Study questions: a three-helix minibinder on a YbaK-type domain

The surface to be covered is made of several pieces of the target. One is a strand edge with S50, S51 and G54, joined by the acidic loop residues E52 and E53. Beside it lies a helix that shows D85, Q86, A89 and Y90. Loops add K78, H80 and M81 on one side and N104, D105 and H106 on the other, with V107 and F108 next to them. The surface therefore mixes negative charge, a few basic groups and some nonpolar or aromatic patches.

The target is a YbaK/aminoacyl-tRNA synthetase-associated domain-containing protein from Bacteria. The binder is a 65-residue minibinder whose three helices all take part in the interface. All structures and outcomes here come from computation; no experiment has checked any of them.

Target sequence: MRVEQVKQHLAKYQLSESIITLDESSASVEEAAKALHIQPEQVAKSLTFSSEEGCIMVLLAGDRKVHNGKFKRTFHTKPHMLSSDQVLAYTNHEVGGVCPFGVNDHVFVYLDRSLQNYDYVYPACGERNNAIKLTPQQLYEISQAIDWVDVAKDQ

Starting binder sequence: DDFDFEDFLQEDPEYVRLLLAFFAARDRLYEKKGITDKAERRRIAAERFREFRKAVRARMKAQKQ

Predicted starting complex, target first:
């Protein structure tokens, strides 16, 4: 498992000790929100898509879905989600634990504006039972995000 | 065009094997050349990945004919 690489990445920002490990599964948005006692909107879920240049990883609020048209206008390709085996190949993370920390050189990280509606967001940290509490700006910096994007469906 | 290459690759178990082989070859190149700088690695990776994707696309078209 790649927990050590996630910890090494977070250590650069003095956050390796900030990983929240849960006794229960947090593999889905609903499970994470329940285990962390937060709203689903505060879960930062990572979605992964195939492209000619590799993997596009978009983090967005847990209650949102990708808008196909906005995605196409932003990335110039349809949103082709990776299969479970492809996710593992690119990220070394299993589904439910996918995060932007310590990922393959072919993973390009973007943050959706839906993450900016709360003071704190909670992405996973490479396992199906962990997360970290971050401000949206901290997430932008430590995920080494390329840019903010607007690719979620309107609520 | 009716054909969607990405949709095909999503369902192709051979593609995952090719991806893993590509990543292993990339890592061997980094070691052989002593490339450790992250920005340099990403630049090389992006160029080589595009060549890899072209080769996969060509292979698939040959199999369809």
């Amino acid at each position: 498992m790649r927990v050590e690489q996630v910890k090494q990445h977070l250590a650069k920002y003095q956050l390796s000790e900030s990983i929240i490990t849960l006794d229960e599964s947090s593999a889905s948005v609903e499970e994470a929100a329940k285990a962390l006692h937060i709203q689903p909107e505060q879960v930062a879920k990572s979605l992964t898509f195939s492209s000619e240049e590799g993997c596009i990883m978009v983090l967005l609020a847990g209650d949102r879905k990708v808008h196909n048209g906005k995605f196409k206008r932003t990335f110039h390709t349809k949103p082709h989600m990776l299969s479970s085996d492809q996710v593992l190949a690119y990220t070394n993370h299993e589904v439910g634990g996918v995060c932007p920390f310590g990922v393959n050189d072919h993973v390009f990280v973007y943050l959706d504006r839906s993450l900016q509606n709360y003071d704190y967001v909670y992405p996973a940290c490479g396992e199906r039972n962990n997360a970290i509490k971050l401000t949206p700006q901290q997430l932008y910096e430590i995920s080494q995000a390329i840019d903010w994007v607007d690719v979620a469906k309107d609520q | 065009d009716d054909f969607d290459f990405e949709d095909f690759l999503q369902e192709d178990p051979e593609y995952v094997r090719l991806l893993l082989a590509f990543f292993a070859a990339r890592d061997r190149l980094y070691e052989k050349k002593g490339i450790t700088d992250k920005a340099e690695r990403r630049r090389i990776a992006a160029e080589r990945f595009r060549e890899f994707r072209k080769a996969v696309r060509a292979r698939m078209k040959a199999q369809k004919q």

The starting binder is the first parent. A mutant predicted to improve on its parent becomes the next parent; otherwise the parent stays. Try to answer each question before reading on.

Mutant 1 carries E6K, in helix 1 of the binder. How does reversing this charge affect binding?

Prediction: E6K is predicted to impair binding, so the parent stays. In the parent, E6 hydrogen-bonds to target S50 and touches H80, with the like charge of E52 nearby. K6 gives up S50 and H80 for a salt bridge with E52. That bridge may add little, since binder residues R53 and R57 already pair with E52 in the parent.

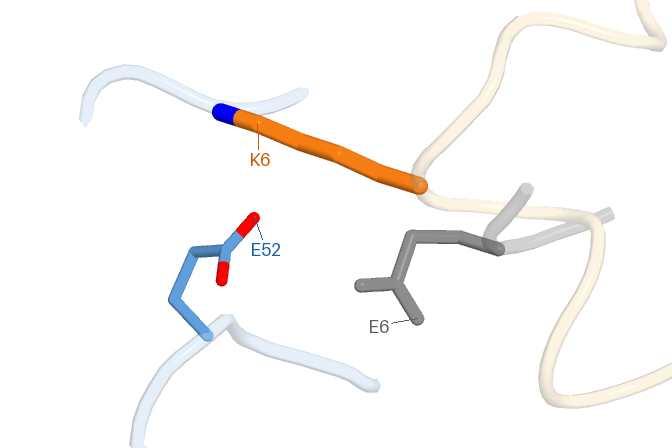
Close-up of E6K with target residue E52, the old binder laid onto the new pose; the old side chain is gray, the new one orange and the target blue. Only one of the repeated predictions is pictured each time, with dashes for its possible hydrogen bonds; the text follows the consensus of the predictions, so the two can differ.

Mutant 2 carries R41H, in helix 3. Can histidine stand in for arginine here?

Prediction: R41H is predicted to be harmless, scoring level with the parent, which is kept. R41 makes only slight contact with target D105, while H41 hydrogen-bonds to it and rests against it. Elsewhere, K38 loses its hydrogen bond to Q144, and R42 gains contact with I146. Both side chains are polar and can face an acidic residue, which may be why the swap costs nothing.

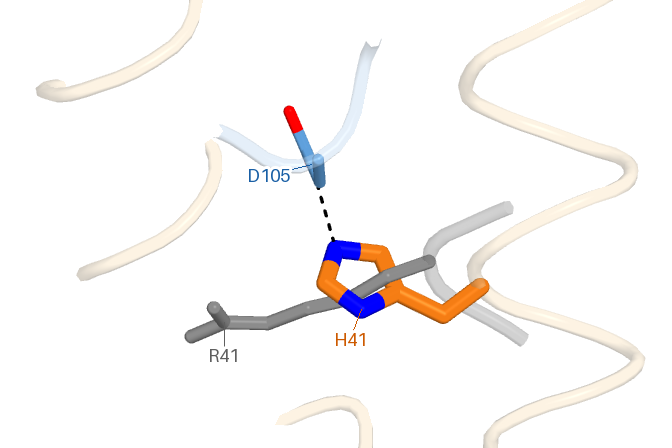
Close-up of R41H with target residue D105, the old binder laid onto the new pose.

Mutant 3 carries V16S/R42W, one mutation in helix 2 and one in helix 3. What does the pair do?

Prediction: V16S/R42W scores below the parent, which stays in place. S16 still touches target D85 and Q86, as V16 does. R42 loses its hydrogen bond to the backbone of V107, and W42 lies against H106 and F108 instead. The salt bridge between R50 and E53 also disappears. Serine is smaller and more polar than valine, which may be part of the cost, but the pair does not show how much each mutation contributes.

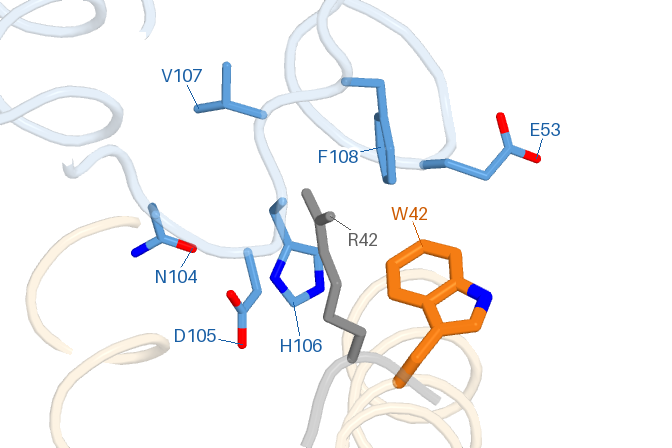
Close-up of R42W with target residues E53, N104, D105, H106, V107 and F108.

Mutant 4 carries D4S, near the start of helix 1. Does removing this charge matter?

Prediction: D4S is predicted to be harmless, with no clear change from the parent, which is retained. D4 forms a salt bridge with target K78 and both hydrogen-bonds to and touches H80; S4 has no lasting contact with the target. Meanwhile K38 exchanges its hydrogen bond to Q144 for a salt bridge with D105, and R42 hydrogen-bonds to the backbone of Q144. Those gains may offset what is lost at position 4.

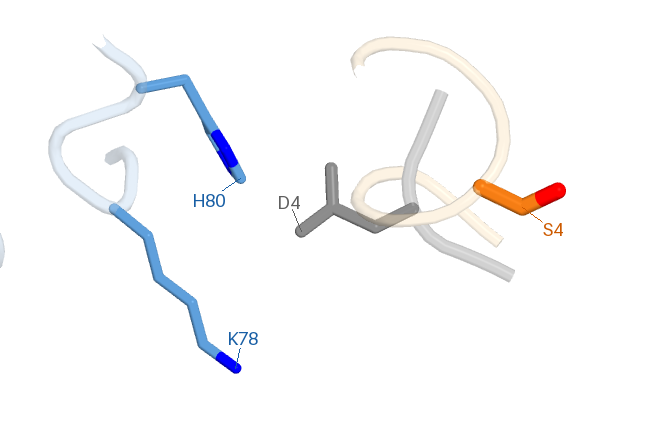
Close-up of D4S with target residues K78 and H80.

Mutant 5 carries F23I, in helix 2. What follows when an aromatic ring gives way to a smaller nonpolar side chain?

Prediction: F23I is predicted to improve binding, and the mutant becomes the new parent. F23 touches target A89, Y90, N104 and H106, whereas I23 keeps only H106. Around it, Y15 gains a hydrogen bond to Y90, L19 reaches A89, and K38 forms a salt bridge with D105. F22 and R26 lose their contact with H106. The smaller side chain may give its neighbours room to settle, since its own contacts become fewer.

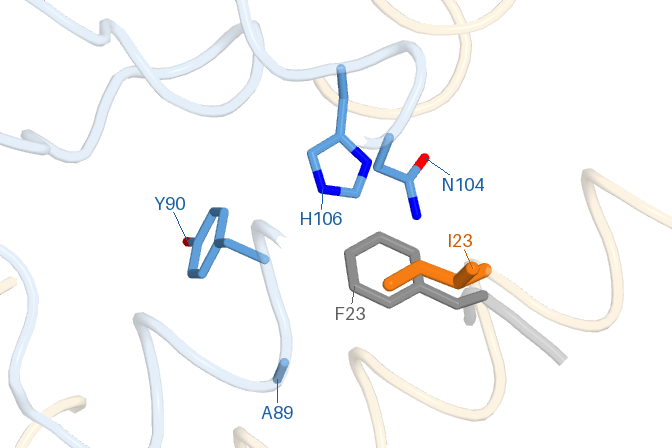
Close-up of F23I with target residues A89, Y90, N104 and H106.

Mutant 6 adds F49Y/R50H to the F23I parent, at neighbouring positions in helix 3. How does it fare?

Prediction: F49Y/R50H is predicted to impair binding strongly, and the parent is unchanged. Y49 keeps all of F49's contacts with target E52, E53, G54, Y90 and H106, and adds hydrogen bonds to Y90 and to the backbone of S51. H50, in contrast, has no lasting contact, so the salt bridge of R50 with E53 and its backbone pairing with E52 are gone. R41 also loses its salt bridge with D105. This mutant alone cannot say which mutation does the harm.

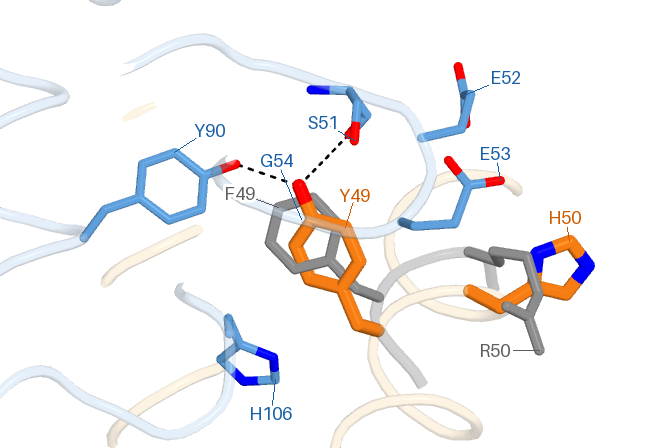
Close-up of F49Y/R50H with target residues S51, E52, E53, G54, Y90 and H106.

Mutant 7 carries F49Y alone, on the same parent. What does the added hydroxyl do?

Prediction: on its own, F49Y scores far below the parent, which remains. Y49 again gains hydrogen bonds to target Y90 and to the backbone of S51, and stays against E52, E53, G54 and Y90, but it loses H106. R41 drops its salt bridge with D105, and A46 no longer touches E53. Tyrosine is larger than phenylalanine, so the site may lack room for it. This mutation is enough for a large predicted loss, though the share of R50H in the previous mutant stays unknown.

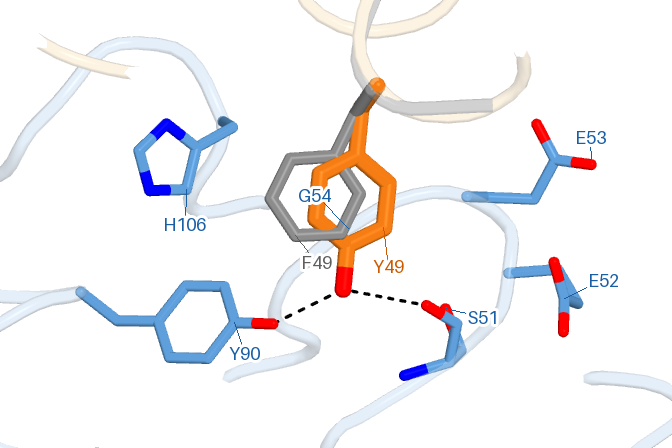
Close-up of F49Y with target residues S51, E52, E53, G54, Y90 and H106.

Mutant 8 carries A45L, in helix 3. Does a larger nonpolar side chain help at this position?

Prediction: A45L is predicted to be very harmful, and the parent holds. The contacts do not reveal why: A45 and L45 both touch target D105 and H106, and K38 even gains a hydrogen bond to Q144. Leucine is much bulkier than alanine, so crowding is a possible cause, but it is only an inference.

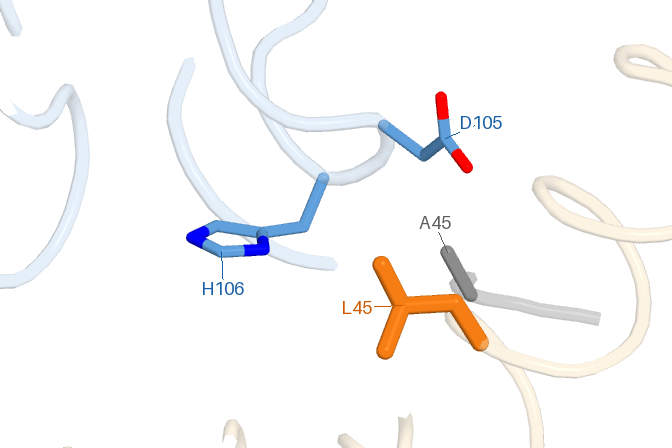
Close-up of A45L with target residues D105 and H106.

Mutant 9 carries Y30L/F49H, in helices 2 and 3. What happens when both aromatic residues change?

Prediction: Y30L/F49H scores above the parent and replaces it. Y30 and L30 alike have only slight contact with target D105. At position 49 the change is greater: H49 hydrogen-bonds to Y90 and to the backbone of E52 and G54, and it still touches E52, E53, G54 and Y90, though not H106. Histidine is both aromatic and polar, which may suit this mixed site. Because the mutations come together, the gain cannot be credited to either one.

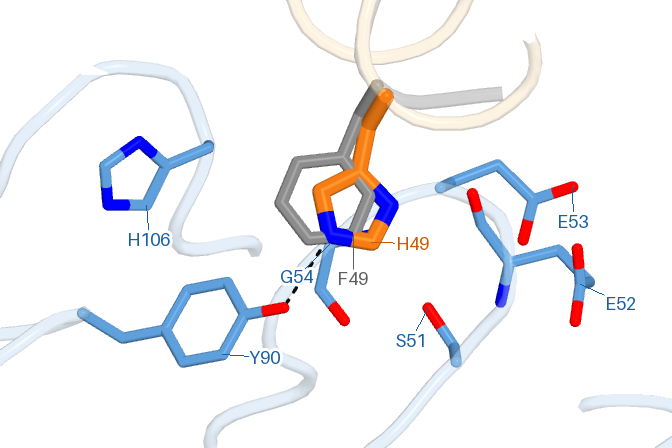
Close-up of F49H with target residues S51, E52, E53, G54, Y90 and H106.

Mutant 10 carries R26K, in helix 2, on a parent that now has F23I/Y30L/F49H. Is one basic residue as good as another?

Prediction: R26K is predicted to impair binding, leaving the parent as it was. R26 hydrogen-bonds to target N104 and H106 and lies against H106. K26 still touches H106 but swaps both hydrogen bonds for a salt bridge with D105. Y15 also loses its hydrogen bond to Y90. The new salt bridge may not make up for the lost hydrogen bond to H106.

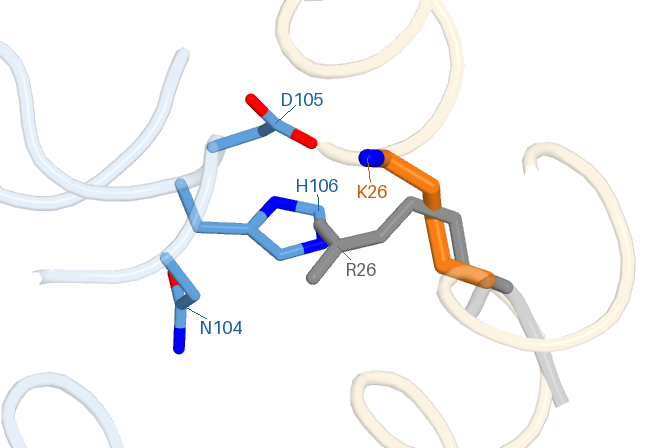
Close-up of R26K with target residues N104, D105 and H106.

Mutant 11 carries V16L, in helix 2. What does slightly more nonpolar bulk do?

Prediction: V16L scores below the parent, which carries on. V16 touches target D85 and Q86, while L16 keeps only D85. The hydrogen bonds from Y15 to Y90 and from R53 to S50 are lost, although I23 gains A89 and Y90 and F22 gains H106. Leucine is larger than valine and may fit this spot less well.

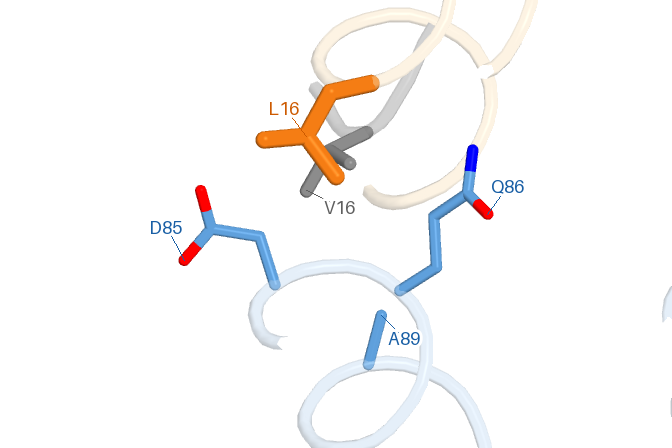
Close-up of V16L with target residues D85, Q86 and A89.

Mutant 12 carries R26T, in helix 2. Can a short, uncharged side chain serve here?

Prediction: R26T is predicted to be helpful, and it gives the next parent. T26 gives up the hydrogen bond to target N104 but keeps both the hydrogen bond to H106 and the contact with it. F3 now reaches K78 and H80, and L19 touches A89, while D4 and Y15 each lose a hydrogen bond. Threonine is small and polar, which may be enough to satisfy H106 without a long charged chain.

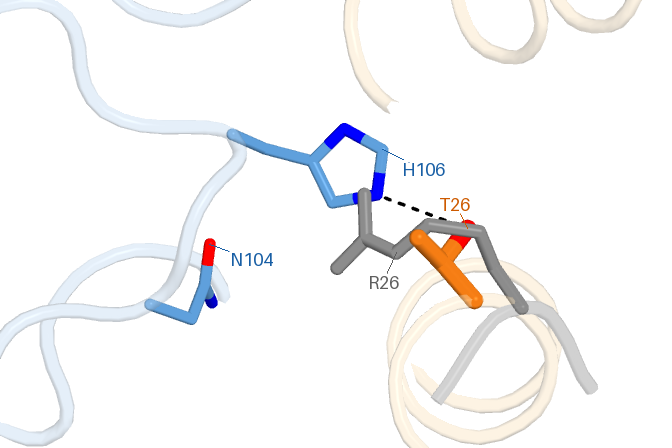
Close-up of R26T with target residues N104 and H106.

Mutant 13 carries F3S/H49N, in helices 1 and 3, on the parent with F23I/R26T/Y30L/F49H. What do these two smaller side chains do?

Prediction: F3S/H49N is predicted to be harmless overall, and the parent stays. F3 touches target K78 and H80, whereas S3 scarcely reaches H80. N49 keeps the hydrogen bond to the backbone of E52 and the contacts with E53 and G54, but loses its hydrogen bonds to Y90 and to the backbone of G54. Asparagine is also polar, so the bond it keeps may preserve much of the value of this site. Opposing effects of the two mutations could equally cancel.

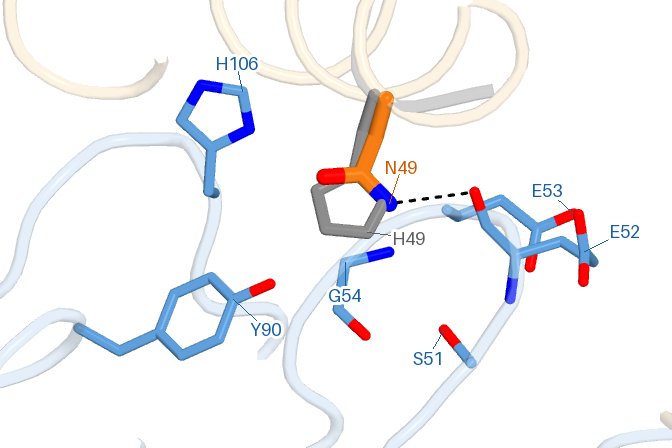
Close-up of H49N with target residues S51, E52, E53, G54, Y90 and H106.

Mutant 14 carries E6L, in helix 1. Does position 6 need a charge?

Prediction: E6L scores about level with the parent, which is not replaced. E6 hydrogen-bonds to target S50 and touches H80; L6 loses the hydrogen bond but still lies against H80. Leucine's nonpolar contact with H80 may compensate for the missing bond.

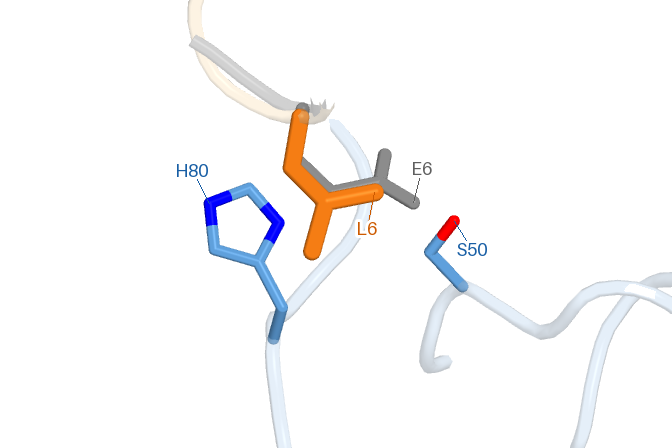
Close-up of E6L with target residues S50 and H80.

Mutant 15 carries L19Q/R53K, in helices 2 and 3. How costly are these two swaps?

Prediction: L19Q/R53K is predicted to impair binding severely, so the parent is kept. L19 touches target A89 and Y90; Q19 loses A89 but hydrogen-bonds to Y90. K53 still hydrogen-bonds to S50, and adds one to the backbone of S51, yet it lacks the salt bridge that R53 makes with E52. F3 also loses K78 and H80. A polar side chain beside A89 and the missing salt bridge are both plausible causes, and this mutant cannot separate them.

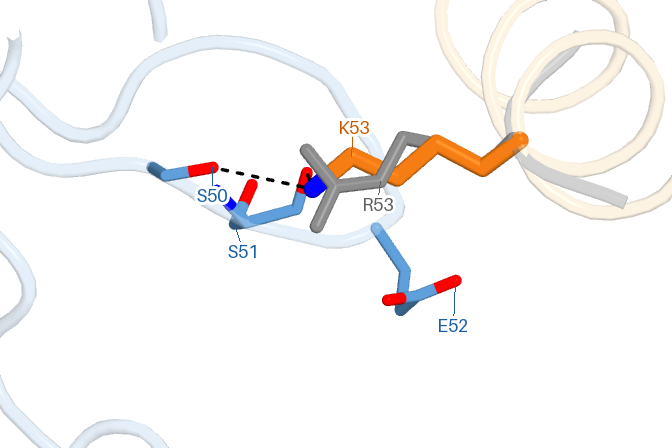
Close-up of R53K with target residues S50, S51 and E52.

Mutant 16 carries E6Y, in helix 1. Is an aromatic residue accepted here?

Prediction: E6Y is predicted to be harmless, and the parent does not change. Y6 loses the hydrogen bond to target S50 and stays against H80. Nearby, Q10 loses its hydrogen bond to the backbone of M81 and F3 leaves K78 and H80, while the backbone of L9 gains a hydrogen bond to Q86. Keeping a contact with H80 may matter more here than bonding to S50.

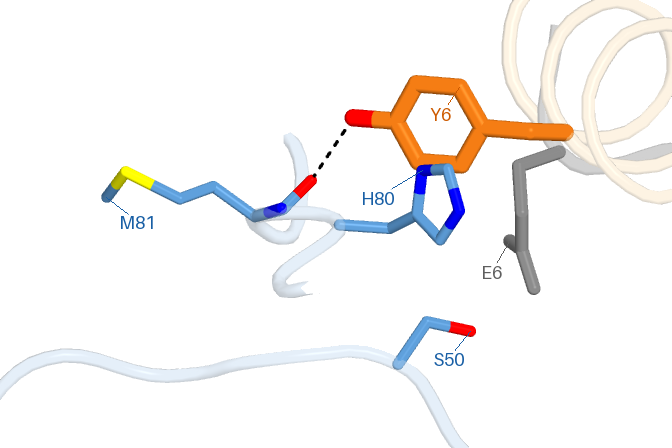
Close-up of E6Y with target residues S50, H80 and M81.

Mutant 17 carries R50Y, in helix 3. What is the salt bridge at this position worth?

Prediction: R50Y makes no clear difference and scores beside the parent, which stays. Y50 keeps the backbone-to-backbone hydrogen bond with target E52 and still touches that residue. It loses the contact and salt bridge that R50 has with E53, and A46 leaves E53 as well. The salt bridge with E53 may therefore contribute little.

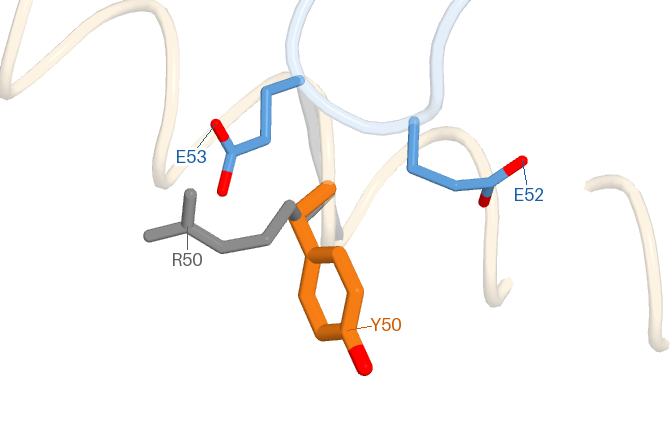
Close-up of R50Y with target residues E52 and E53.

Mutant 18 carries Y15M/L20M, both in helix 2. Can two methionines do the job?

Prediction: Y15M/L20M is predicted to be harmless, and the parent remains. M15 has no lasting contact, so Y15's place against target Q86 is empty, but Q10 now touches and hydrogen-bonds to Q86. M20 keeps L20's contact with A89. R53 loses its hydrogen bond to S50. Methionine is nonpolar like leucine, which may explain why position 20 holds its contact.

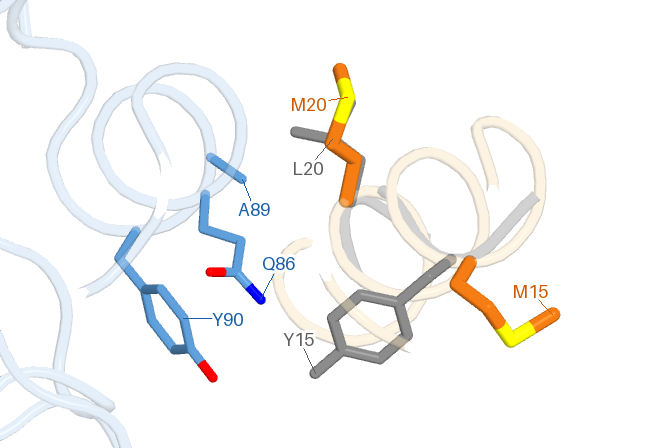
Close-up of Y15M/L20M with target residues Q86, A89 and Y90.

Mutant 19 carries F3D/R42Y, in helices 1 and 3. What happens when one position gains a charge and the other loses one?

Prediction: F3D/R42Y scores about the same as the parent, which is kept. D3 replaces F3's contacts with a salt bridge to target K78 and a hydrogen bond to H80, as suits an acid beside a basic residue. Y42 loses R42's hydrogen bond to the backbone of Q144, but stays against F108 and I146 and adds D105. Any separate effects of the two mutations remain hidden.

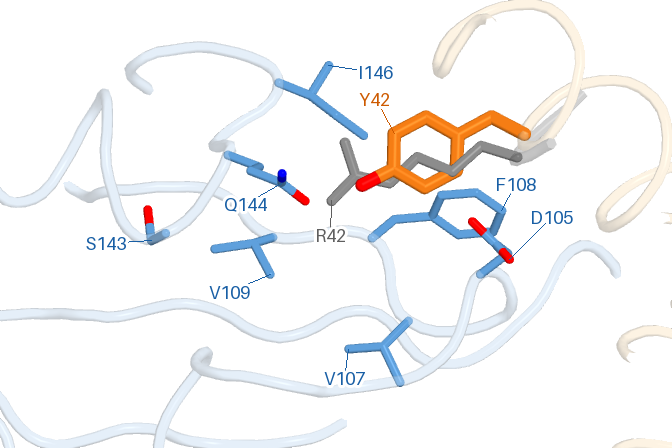
Close-up of R42Y with target residues D105, V107, F108, V109, S143, Q144 and I146.

The best design overall is the last parent, which carries F23I/R26T/Y30L/F49H. It is predicted to bind far better than the starting binder, and the model is confident of its interface.

Final binder sequence: DDFDFEDFLQEDPEYVRLLLAFIAATDRLLEKKGITDKAERRRIAAERHREFRKAVRARMKAQKQ

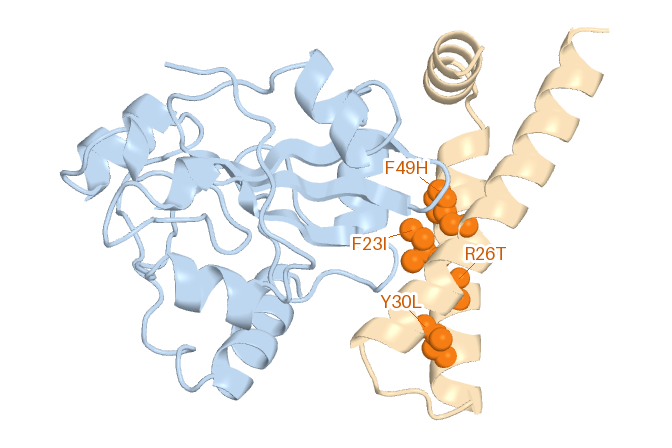
The whole final complex, target pale blue and binder pale orange, with the side chains that differ from the start as orange spheres.

What does this target want from a binder? The predictions favor a close fit in the middle of helices 2 and 3. At position 23, isoleucine is preferred to phenylalanine. At position 26, facing H106, threonine is preferred to arginine, and arginine to lysine. Position 16 favors valine: leucine scores lower, and serine appears only in a losing pair. Position 45 should stay small, as leucine is strongly disfavored.

Position 49, facing E52, G54 and Y90, favors a polar side chain that is not too large. Histidine arrives in a winning pair and asparagine in a neutral one, so their own effects are not isolated; tyrosine is clearly disfavored. L19 and R53 are best left alone, because changing them together is very costly, though which one matters more is unknown.

Other positions look more forgiving. Position 6 accepts glutamate, leucine or tyrosine, but lysine is disfavored in the one parent where it was tried. Serine at position 4, histidine at 41 and tyrosine at 50 are all tolerated, as are serine or aspartate at 3, tyrosine at 42 and methionine at 15 and 20, within the pairs tested. Tryptophan at 42 and histidine at 50 appear only in losing pairs, so they remain doubtful.

The wider lesson concerns charge. The target's E52, E53 and D105 invite basic partners, and the final design supplies several, but a new salt bridge does not guarantee a predicted gain: E6K and R26K each form one and still score lower. The predictions favor keeping the basic residues already in place, fitting the middle of the interface with side chains of the right size, and avoiding extra bulk at positions 16, 45 and 49.